# Mutating a nanobody against a DUF4367 domain-containing protein

The target is a DUF4367 domain-containing protein from Bacillota.

Target sequence: MGTYVEKPSLKVDWEQYADHATNDSMVKRGINQEMVDSYVANGKALSQGNGKYAFVSRDGVAVVTSNGKLVTTWSSANFDANMLEIVDKLFGKGK

Starting nanobody, numbered sequentially along the chain: QVQLVESGGGLVQPGRSLRLSCAASGYTDIFLYAAWYRQAPGKQRELVASIFLGGYTYYADSVKGRFTISRDNGKNTVYLQMNSLKPEDTAVYYCNVDAGEYWGQGTQVTVSS

A model of the two together, with the target as the first chain:
């Protein structure tokens, strides 16, 4: 189960990890690098194990490796009912 | 190239059980966020259940207490255990992962006397 981790010093390394498949997925979903960086900066980190972290914010989710590689991302436009409940638990309803 | 394959569908009598499986091929760890949807003829596809990080689960009201979503951390497989099946559960069931990025081809579930 994903568990909260306090403040990992982790950012996406856009220069080192240029990945065409991930970038193409971002474009299809209307997500740019600035948005992903915002999800990481403002999100609460949930541990994935194996060196992966899910940064969950009200605006979107970014999954990043400990080395700074973006694994996947989706914005709140793609949140289903489960994701909306998760965000409410992490940040409080209406807040 | 990620491909998702659903299996375990079939024709069953009301009150019986089925277990659906969704397996990924050509893949690393894709089941961070997985869901089962279903679509009956003439209806919109609807969310049945989803699971995030193995601990955050959601169920549609129509299936709560009867269906259970799970995943196998050691395999790229997501399951839907469907108990106490009703005719209203008749649909094609689709596996979805990565918040809508990848979809399976579907497996037919038919609940009929």
């Amino acid at each position: 189960m994903g568990t909260y981790v306090e403040k990992p010093s982790l950012k996406v390394d856009w220069e080192q990890y240029a990945d065409h498949a991930t970038n193409d997925s971002m474009v299809k979903r209307g997500i740019n690098q600035e948005m992903v960086d915002s999800y990481v900066a403002n999100g609460k980190a949930l541990s994935q194990g194996n060196g992966k972290y899910a940064f969950v914010s009200r605006d979107g989710v970014a999954v990043v490796t400990s080395n700074g590689k973006l694994v996947t991302t989706w914005s709140s436009a793609n949140f289903d009912a489960n994701m909306l409940e998760i965000v409410d638990k992490l940040f409080g309803k209406g807040k | 190239q990620v491909q998702l394959v659903e299996s375990g569908g079939g024709l069953v009598q009301p009150g019986r059980s089925l277990r659906l499986s969704c397996a990924a091929s050509g893949y690393t760890d894709i089941f961070l966020y997985a869901a089962w949807y279903r679509q009956a003829p003439g209806k919109q596809r609807e969310l049945v259940a989803s699971i995030f990080l193995g601990g955050y689960t959601y169920y549609a009201d129509s299936v709560k207490g009867r269906f259970t979503i799970s995943r196998d951390n050691g395999k790229n497989t997501v399951y839907l255990q469907m108990n106490s099946l009703k005719p209203e559960d008749t649909a094609v069931y689709y596996c979805n992962v990565d918040a809508g990025e990848y979809w399976g081809q579907g497996t037919q579930v038919t609940v009929s006397s």

All structures and effects on binding here are computed, with each outcome reflecting how a structure prediction model judges the interface.

## Design 1: Ile51Leu, Thr57Leu, Glu101Thr

The binder's Ile51 and Thr57, in CDR2, only graze target Asn82, while Glu101 in CDR3 forms a salt bridge with target Arg29. Next to the starting nanobody, our first incumbent, the variant is predicted to bind about equally well, so the incumbent stays. Both leucines remain peripheral, and Thr101 hydrogen-bonds to Arg29, suggesting that position 101 need not be charged.

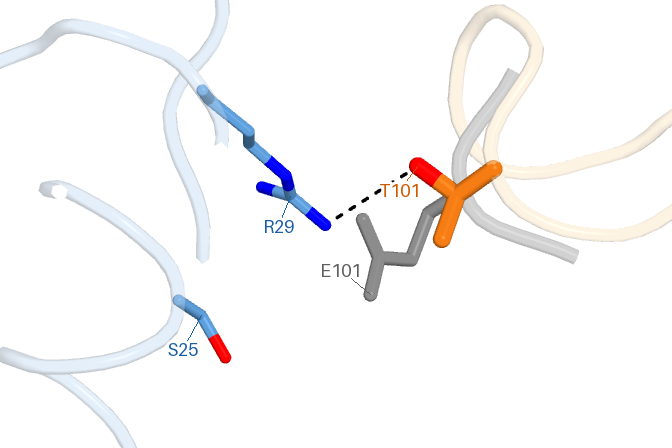
Glu101Thr near target Ser25 and Arg29, with the old side chain gray, the new one orange and target residues blue. These views use one predicted model apiece and draw its polar contacts as dashes; some don't hold up in repeat predictions, and the text doesn't count them.

## Design 2: Leu32Ile, Tyr33Ala, Ser50Thr

In CDR1, Leu32 rests on target Val63, and Tyr33 lies against target Trp74, Asp80 and Met83, hydrogen-bonding to Asp80. CDR2's Ser50 hydrogen-bonds to target Asn82. The predicted advantage goes to the incumbent by a wide margin. The variant cannot be placed reliably. Losing the tyrosine's ring and hydroxyl is a plausible cause, though the other mutations may contribute.

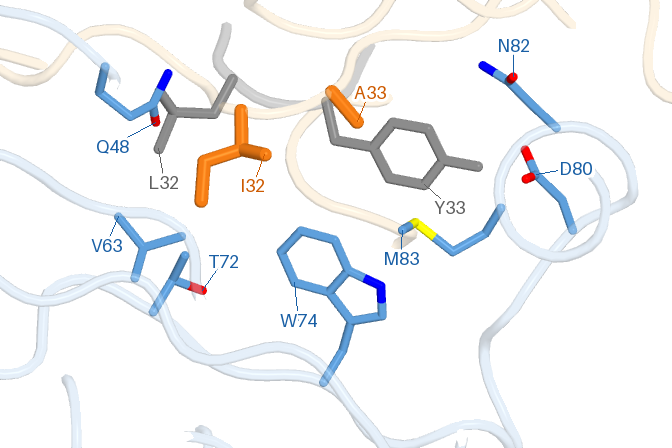
Leu32Ile and Tyr33Ala laid onto the earlier pose, near target Val63, Trp74, Asp80 and Met83.

## Design 3: Tyr33Arg, Asp98Asn

Tyr33 loses its ring over target Trp74 again, while CDR3's Asp98, which hydrogen-bonds to target Thr72 and through a backbone bond to Arg29, loses its charge. The binder ends up with weaker predicted binding and an uncertain position. Arginine could in principle pair with target Asp80, but both mutations make the binder more positive near target Arg29, which may be unfavorable.

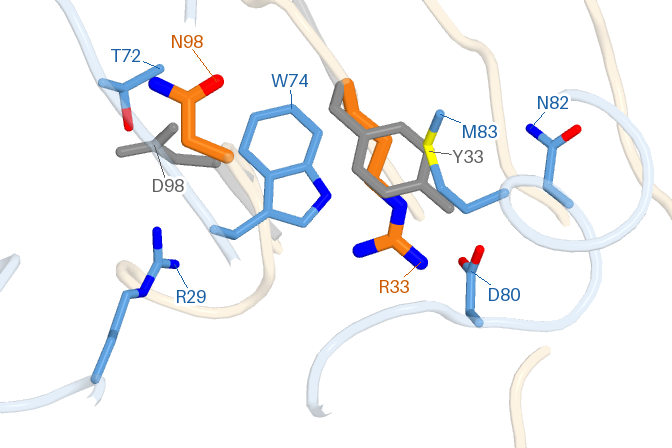
Tyr33Arg and Asp98Asn laid onto the earlier pose, near target Arg29, Thr72, Trp74 and Asp80.

## Design 4: Asp29Leu, Leu53Gly

CDR1's Asp29 forms a salt bridge with target Lys52, and CDR2's Leu53 nestles against target Gly2, Leu46 and Gln48. In the model, this pair appears to impair binding severely. No dependable complex emerges, perhaps because a charge pair and a hydrophobic contact disappear with nothing to replace them.

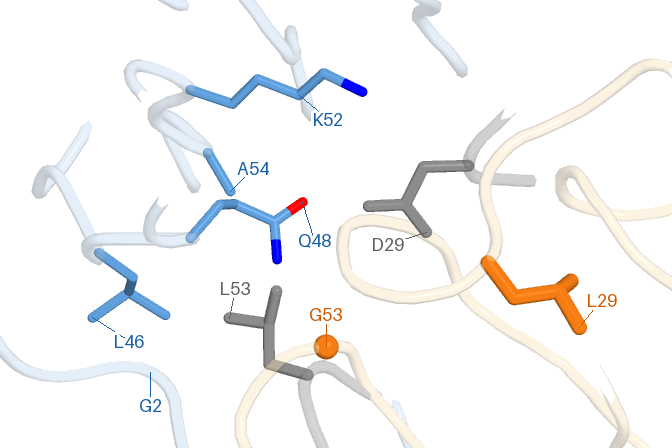
Leu53Gly and Asp29Leu laid onto the earlier pose, near target Leu46, Gln48 and Lys52.

## Design 5: Tyr56Phe, Ala99Pro

CDR2's Tyr56 covers target Leu46 and Ile86 and has a backbone hydrogen bond with Asn82. CDR3's Ala99 touches target Trp74 and has one with Arg29. Compared with the incumbent, the variant is predicted to bind better, and both mutations carry forward.

Phe56 keeps the tyrosine's contacts and reaches target Met1 and Gly2. Pro99 stays on Trp74 without the backbone bond, binder Asp98 gains a salt bridge to Arg29, and binder Tyr33 slips off Trp74 and Met83. Proline may steady CDR3, but the two effects cannot be separated.

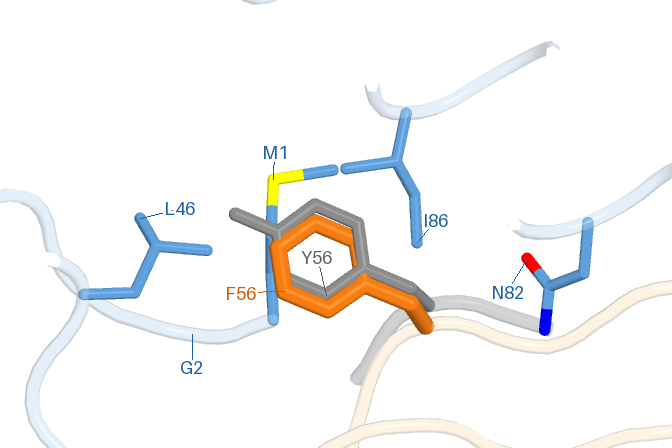
Tyr56Phe among target Met1, Gly2, Leu46, Asn82 and Ile86.

## Design 6: Ser50Asn, Phe52Leu, Pro99Trp

Ser50 now hydrogen-bonds to target Asp80 and Asn82. Beside it in CDR2, Phe52 sits among target Val56, Trp74, Met83 and Ile86, and Pro99 also touches Trp74. On predicted binding, the incumbent wins easily. The variant's placement is unreliable. Leucine may underfill the hydrophobic patch, while the larger residues at 50 and 99 may crowd its edges.

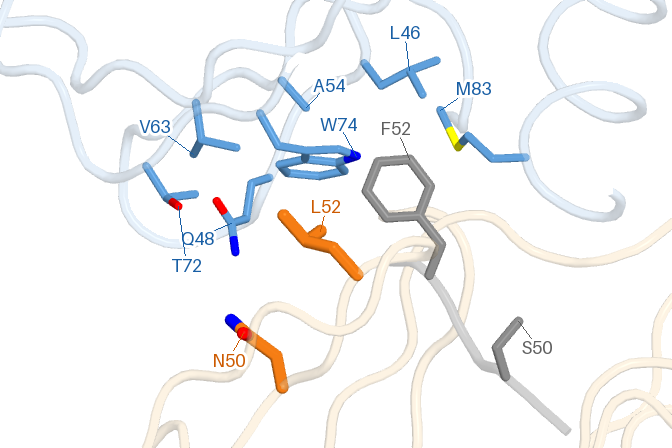
Phe52Leu and Ser50Asn, with target Leu46, Ala54, Trp74 and Met83.

## Design 7: Ile51Phe, Asp98Ser

Ile51 merely brushes target Asn82, whereas Asp98 pairs with target Arg29 and hydrogen-bonds to Thr72. With these mutations, the binder is expected to bind far worse, and the model cannot settle on a complex. Serine cannot supply the salt bridge, although a bulky ring at 51 could also distort CDR2.

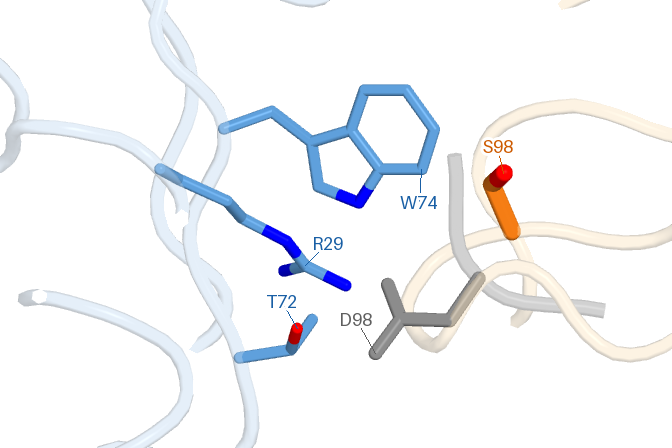
Asp98Ser near target Arg29, Thr72 and Trp74.

## Design 8: Phe31Tyr, Ser50Asn

CDR1's Phe31 skims target Gln48, and Ser50 bonds to target Asp80 and Asn82. Modeled together, the mutations appear to weaken binding. Tyr31 gains a hydrogen bond to target Lys52 and Asn50 keeps the serine's partners, so the new contacts hardly explain it. One clue is that binder Phe52 loses target Val56, perhaps displaced by its larger neighbor.

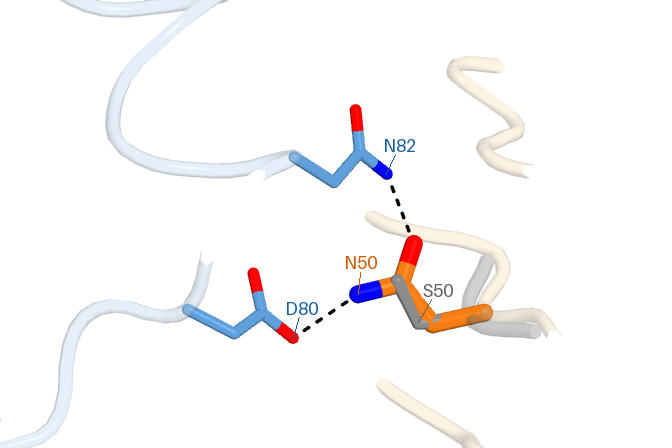
Ser50Asn beside target Asp80 and Asn82.

## Design 9: Ser50Leu, Asp98Phe, Pro99Phe

Hydrophobic side chains replace Ser50 at target Asp80 and Asn82, Asp98 at target Arg29 and Thr72, and Pro99 at target Trp74. Next to the incumbent, the variant is predicted to bind much more weakly. It has no trustworthy docking, probably because the replacements at 50 and 98 add bulk while leaving polar target groups without partners.

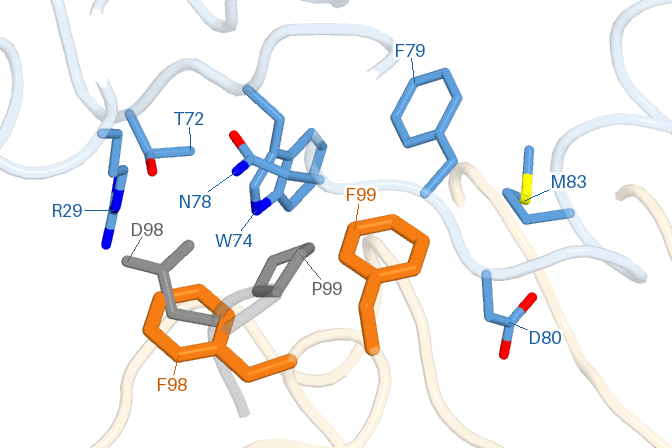
Pro99Phe and Asp98Phe near target Arg29, Thr72, Trp74 and Asp80.

## Design 10: Phe56Leu, Asp98Ser

Phe56 spans target Met1, Gly2, Leu46 and Ile86, and Asp98 engages target Arg29 and Thr72. The computed comparison strongly favors the incumbent. The binding mode is again unresolved. Sharing Asp98Ser with design 7 points toward the lost carboxylate, though leucine also offers less surface than the ring it replaces.

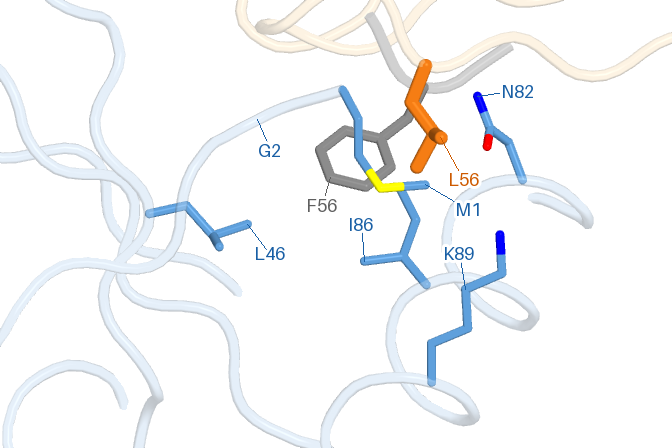
Phe56Leu laid onto the earlier pose, near target Met1, Gly2, Leu46 and Ile86.

## Design 11: Asp29His, Phe31Asp, Gly55Val

Asp29 pairs with target Lys52, while Phe31 and CDR2's Gly55 have only glancing contact with target Gln48 and Met1, respectively. The binder comes out with better predicted binding, and this design becomes the incumbent.

Asp31 takes over the salt bridge to Lys52, His29 leans on target Val71, and Val55 meets Met1. Moving the acid along CDR1 seems to preserve the charge pair while freeing position 29 for packing, though no mutation is tested alone.

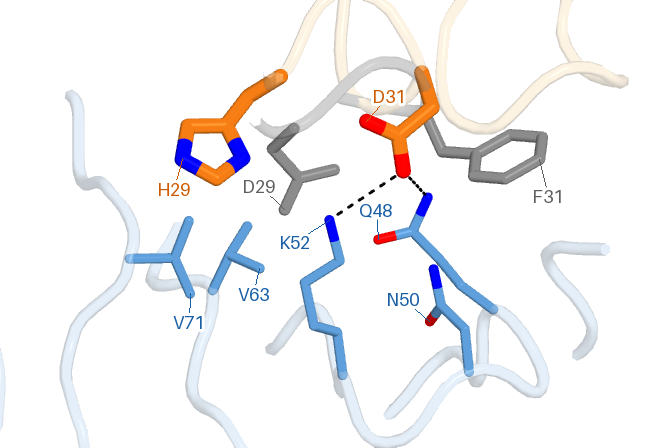
Asp29His and Phe31Asp near target Gln48, Lys52 and Val71.

## Design 12: Asp31Asn, Leu32His, Pro99Ala

Asp31 holds target Lys52, Leu32 rests on target Val63, and Pro99 on target Trp74. In the model, these mutations appear to impair binding. His32 keeps Val63 and adds target Thr72, and Ala99 keeps Trp74, but Asn31 only grazes target Gln48. The missing salt bridge is the likeliest cost, although binder Phe52 also shifts from target Val56 to Val61.

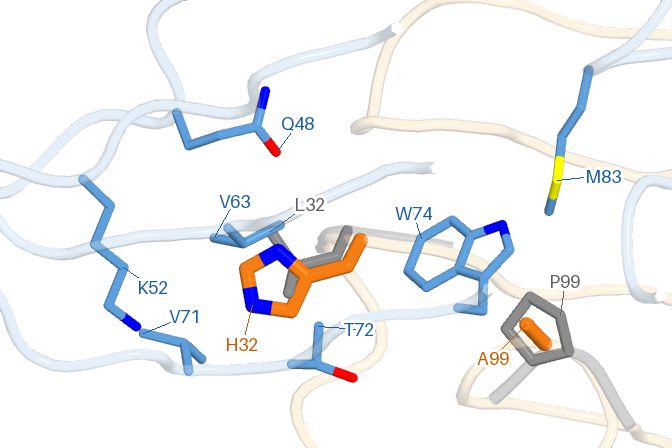
Leu32His and Pro99Ala near target Val63, Thr72 and Trp74.

## Design 13: Asp31Asn, Leu32Asp, Phe56Gly

The acid moves from 31, where it meets target Lys52, to 32, where leucine touches target Val63. Phe56, lying over target Leu46 and Ile86, loses its side chain. Against the incumbent, the variant is predicted to bind far worse.

Asn31 has no lasting contact, but Asp32 picks up Lys52. Gly56 scarcely reaches target Asn82, and binder Leu53 loses Leu46. Since a salt bridge survives, the stripped hydrophobic packing looks the more likely cause.

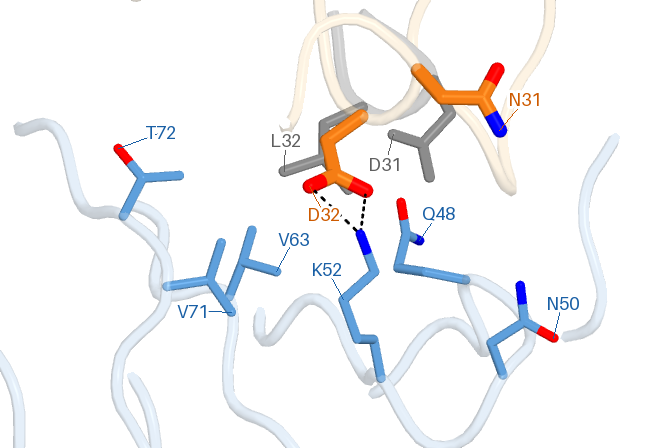
Leu32Asp and Asp31Asn near target Gln48, Lys52 and Val63.

## Design 14: Phe56Tyr, Pro99Met, Glu101Arg

Phe56 covers target Leu46 and Ile86, Pro99 touches only target Trp74, and Glu101 pairs with target Arg29. The predicted advantage goes to the variant, which becomes the incumbent with all three mutations.

Tyr56 makes the same contacts as phenylalanine. Met99 extends across target Trp74, Asn78, Phe79, Asp80 and Met83 and restores the backbone bond to Arg29. Arg101 hydrogen-bonds to target Ser25, while binder Asp98 trades its Arg29 salt bridge for a backbone bond. Methionine's flexible reach plausibly outweighs the lost charge pairs.

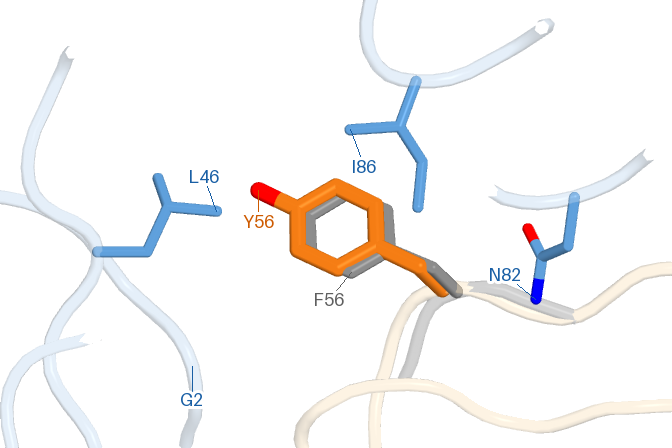
Phe56Tyr among target Gly2, Leu46, Asn82 and Ile86.

## Design 15: Ser50Gly, Phe52Arg

Ser50 bonds to target Asp80 and Asn82, and Phe52 fills the patch formed by target Val56, Trp74, Met83 and Ile86. This pair leaves the binder with much poorer predicted binding. Gly50 makes no persistent contact. Arg52 forms a salt bridge with Asp80 and still touches Ile86, but abandons the rest of the patch. A charge pair apparently cannot repay the lost aromatic packing and serine hydrogen bonds.

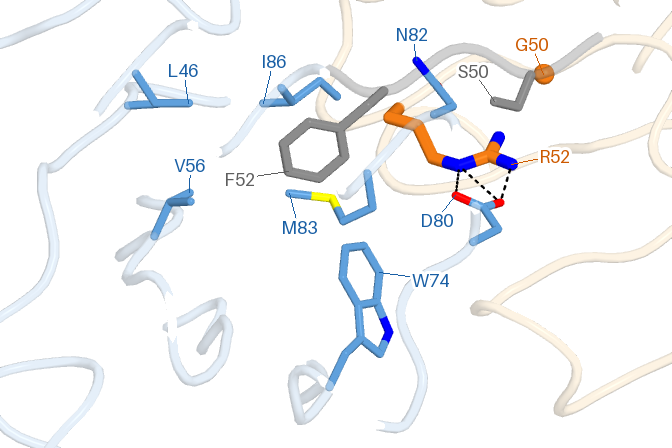
Phe52Arg and Ser50Gly near target Val56, Trp74, Asp80, Asn82 and Met83.

## Design 16: Leu32Phe, Gly100Thr

Leu32 now lies against target Lys52 and Val63, while CDR3's Gly100 just brushes target Arg29. The modeled effect is a large drop in binding. Both replacements keep those contacts, but binder Asp31 loses its salt bridge to Lys52. The ring may crowd the lysine, or threonine may restrict a loop that needs glycine's flexibility.

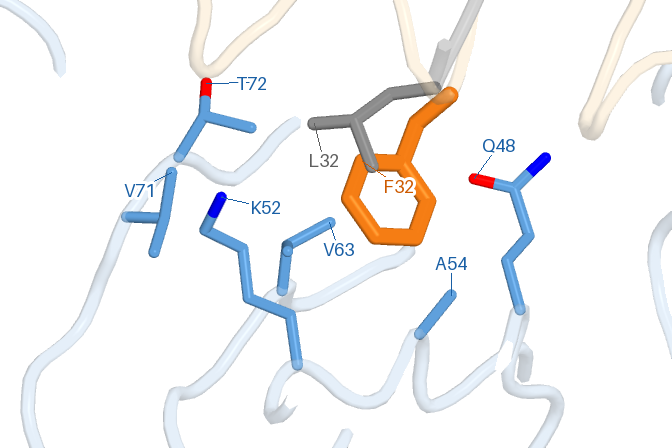
Leu32Phe near target Lys52, Val63 and Val71.

## Design 17: Leu32Asp, Val55Asp

Aspartates replace Leu32, beside target Lys52 and Val63, and Val55, which by now has no consistent target contact. The variant is predicted to bind about as well as the incumbent, which is retained.

Asp32 pairs with Lys52 while still touching Val63, and Asp55 hydrogen-bonds to the backbone of target Met1. These polar gains may just offset the cost of desolvating the acids. The tie also suggests that Leu32Asp was not the main problem in design 13.

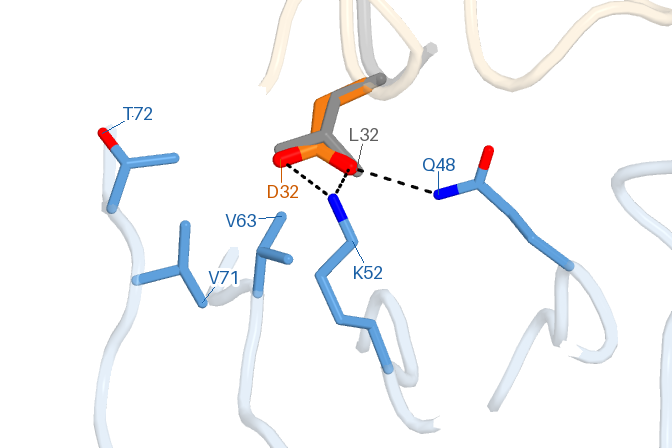
Leu32Asp near target Gln48, Lys52 and Val63.

## Design 18: Ile51Leu, Arg101Tyr

Ile51 grazes target Asn82, and Arg101 lies against target Ser25 and hydrogen-bonds to it. Predicted binding favors the variant, and both mutations are kept.

Leu51 stays peripheral. Tyr101 settles against target Arg29, Trp74 and Asn78, hydrogen-bonding to Asn78. Binder Asp98 regains its Arg29 salt bridge and bonds to Trp74, although the backbone bonds from 98 and 99 to Arg29 disappear. Tyrosine is the likelier contributor, since it adds packing and removes a positive charge near the target's arginine.

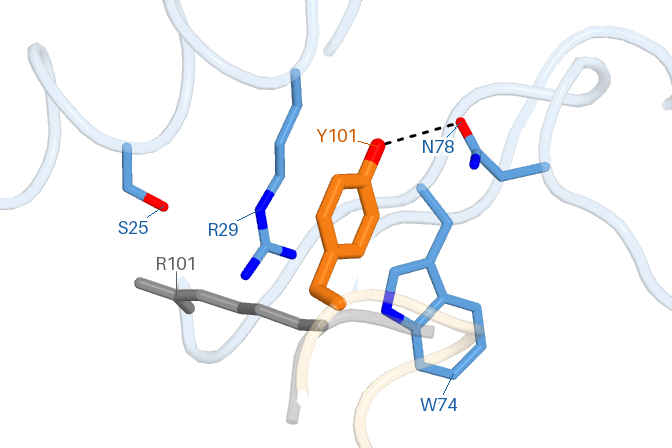
Arg101Tyr near target Ser25, Arg29, Trp74 and Asn78.

## What the target wants

Design 18 is the best overall, with a confidently modeled interface and far better predicted binding than the start. It carries Asp29His, Phe31Asp, Ile51Leu, Gly55Val, Ala99Met and Glu101Tyr.

Final sequence: QVQLVESGGGLVQPGRSLRLSCAASGYTHIDLYAAWYRQAPGKQRELVASLFLGVYTYYADSVKGRFTISRDNGKNTVYLQMNSLKPEDTAVYYCNVDMGYYWGQGTQVTVSS

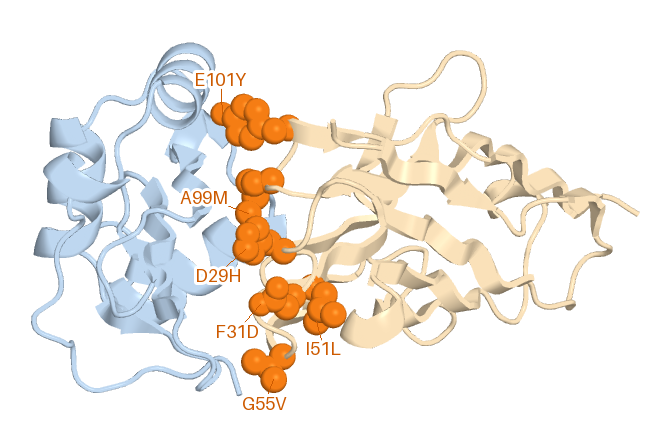
The final complex, with the target pale blue, the binder pale orange and side chains that differ from the start as orange spheres.

Because mutations always came in groups, individual preferences are inferences. The predictions favor a hydrophobic center, with binder Phe52 against target Val56, Trp74, Met83 and Ile86, Leu53 against target Leu46, and either tyrosine or phenylalanine at 56 over Leu46 and Ile86. Around target Trp74, they favor Tyr33, a long, flexible Met99, and Tyr101 with its hydrogen bond to target Asn78.

At the rim, they favor a small hydroxyl-bearing Ser50 for target Asp80 and Asn82, Asp98 for target Arg29 and Thr72, and a CDR1 acid for target Lys52, best seen as Asp31 alongside His29. Position 32 appears to accept leucine or aspartate, and 55 seems permissive.

The predictions argue against losing the rings at 33, 52 or 56, truncating Leu53, replacing Ser50 or Asp98, or leaving target Lys52 without an acidic partner. Designs with aromatic bulk at 32, 51 or 99 also fare poorly, though always in company with other suspect mutations.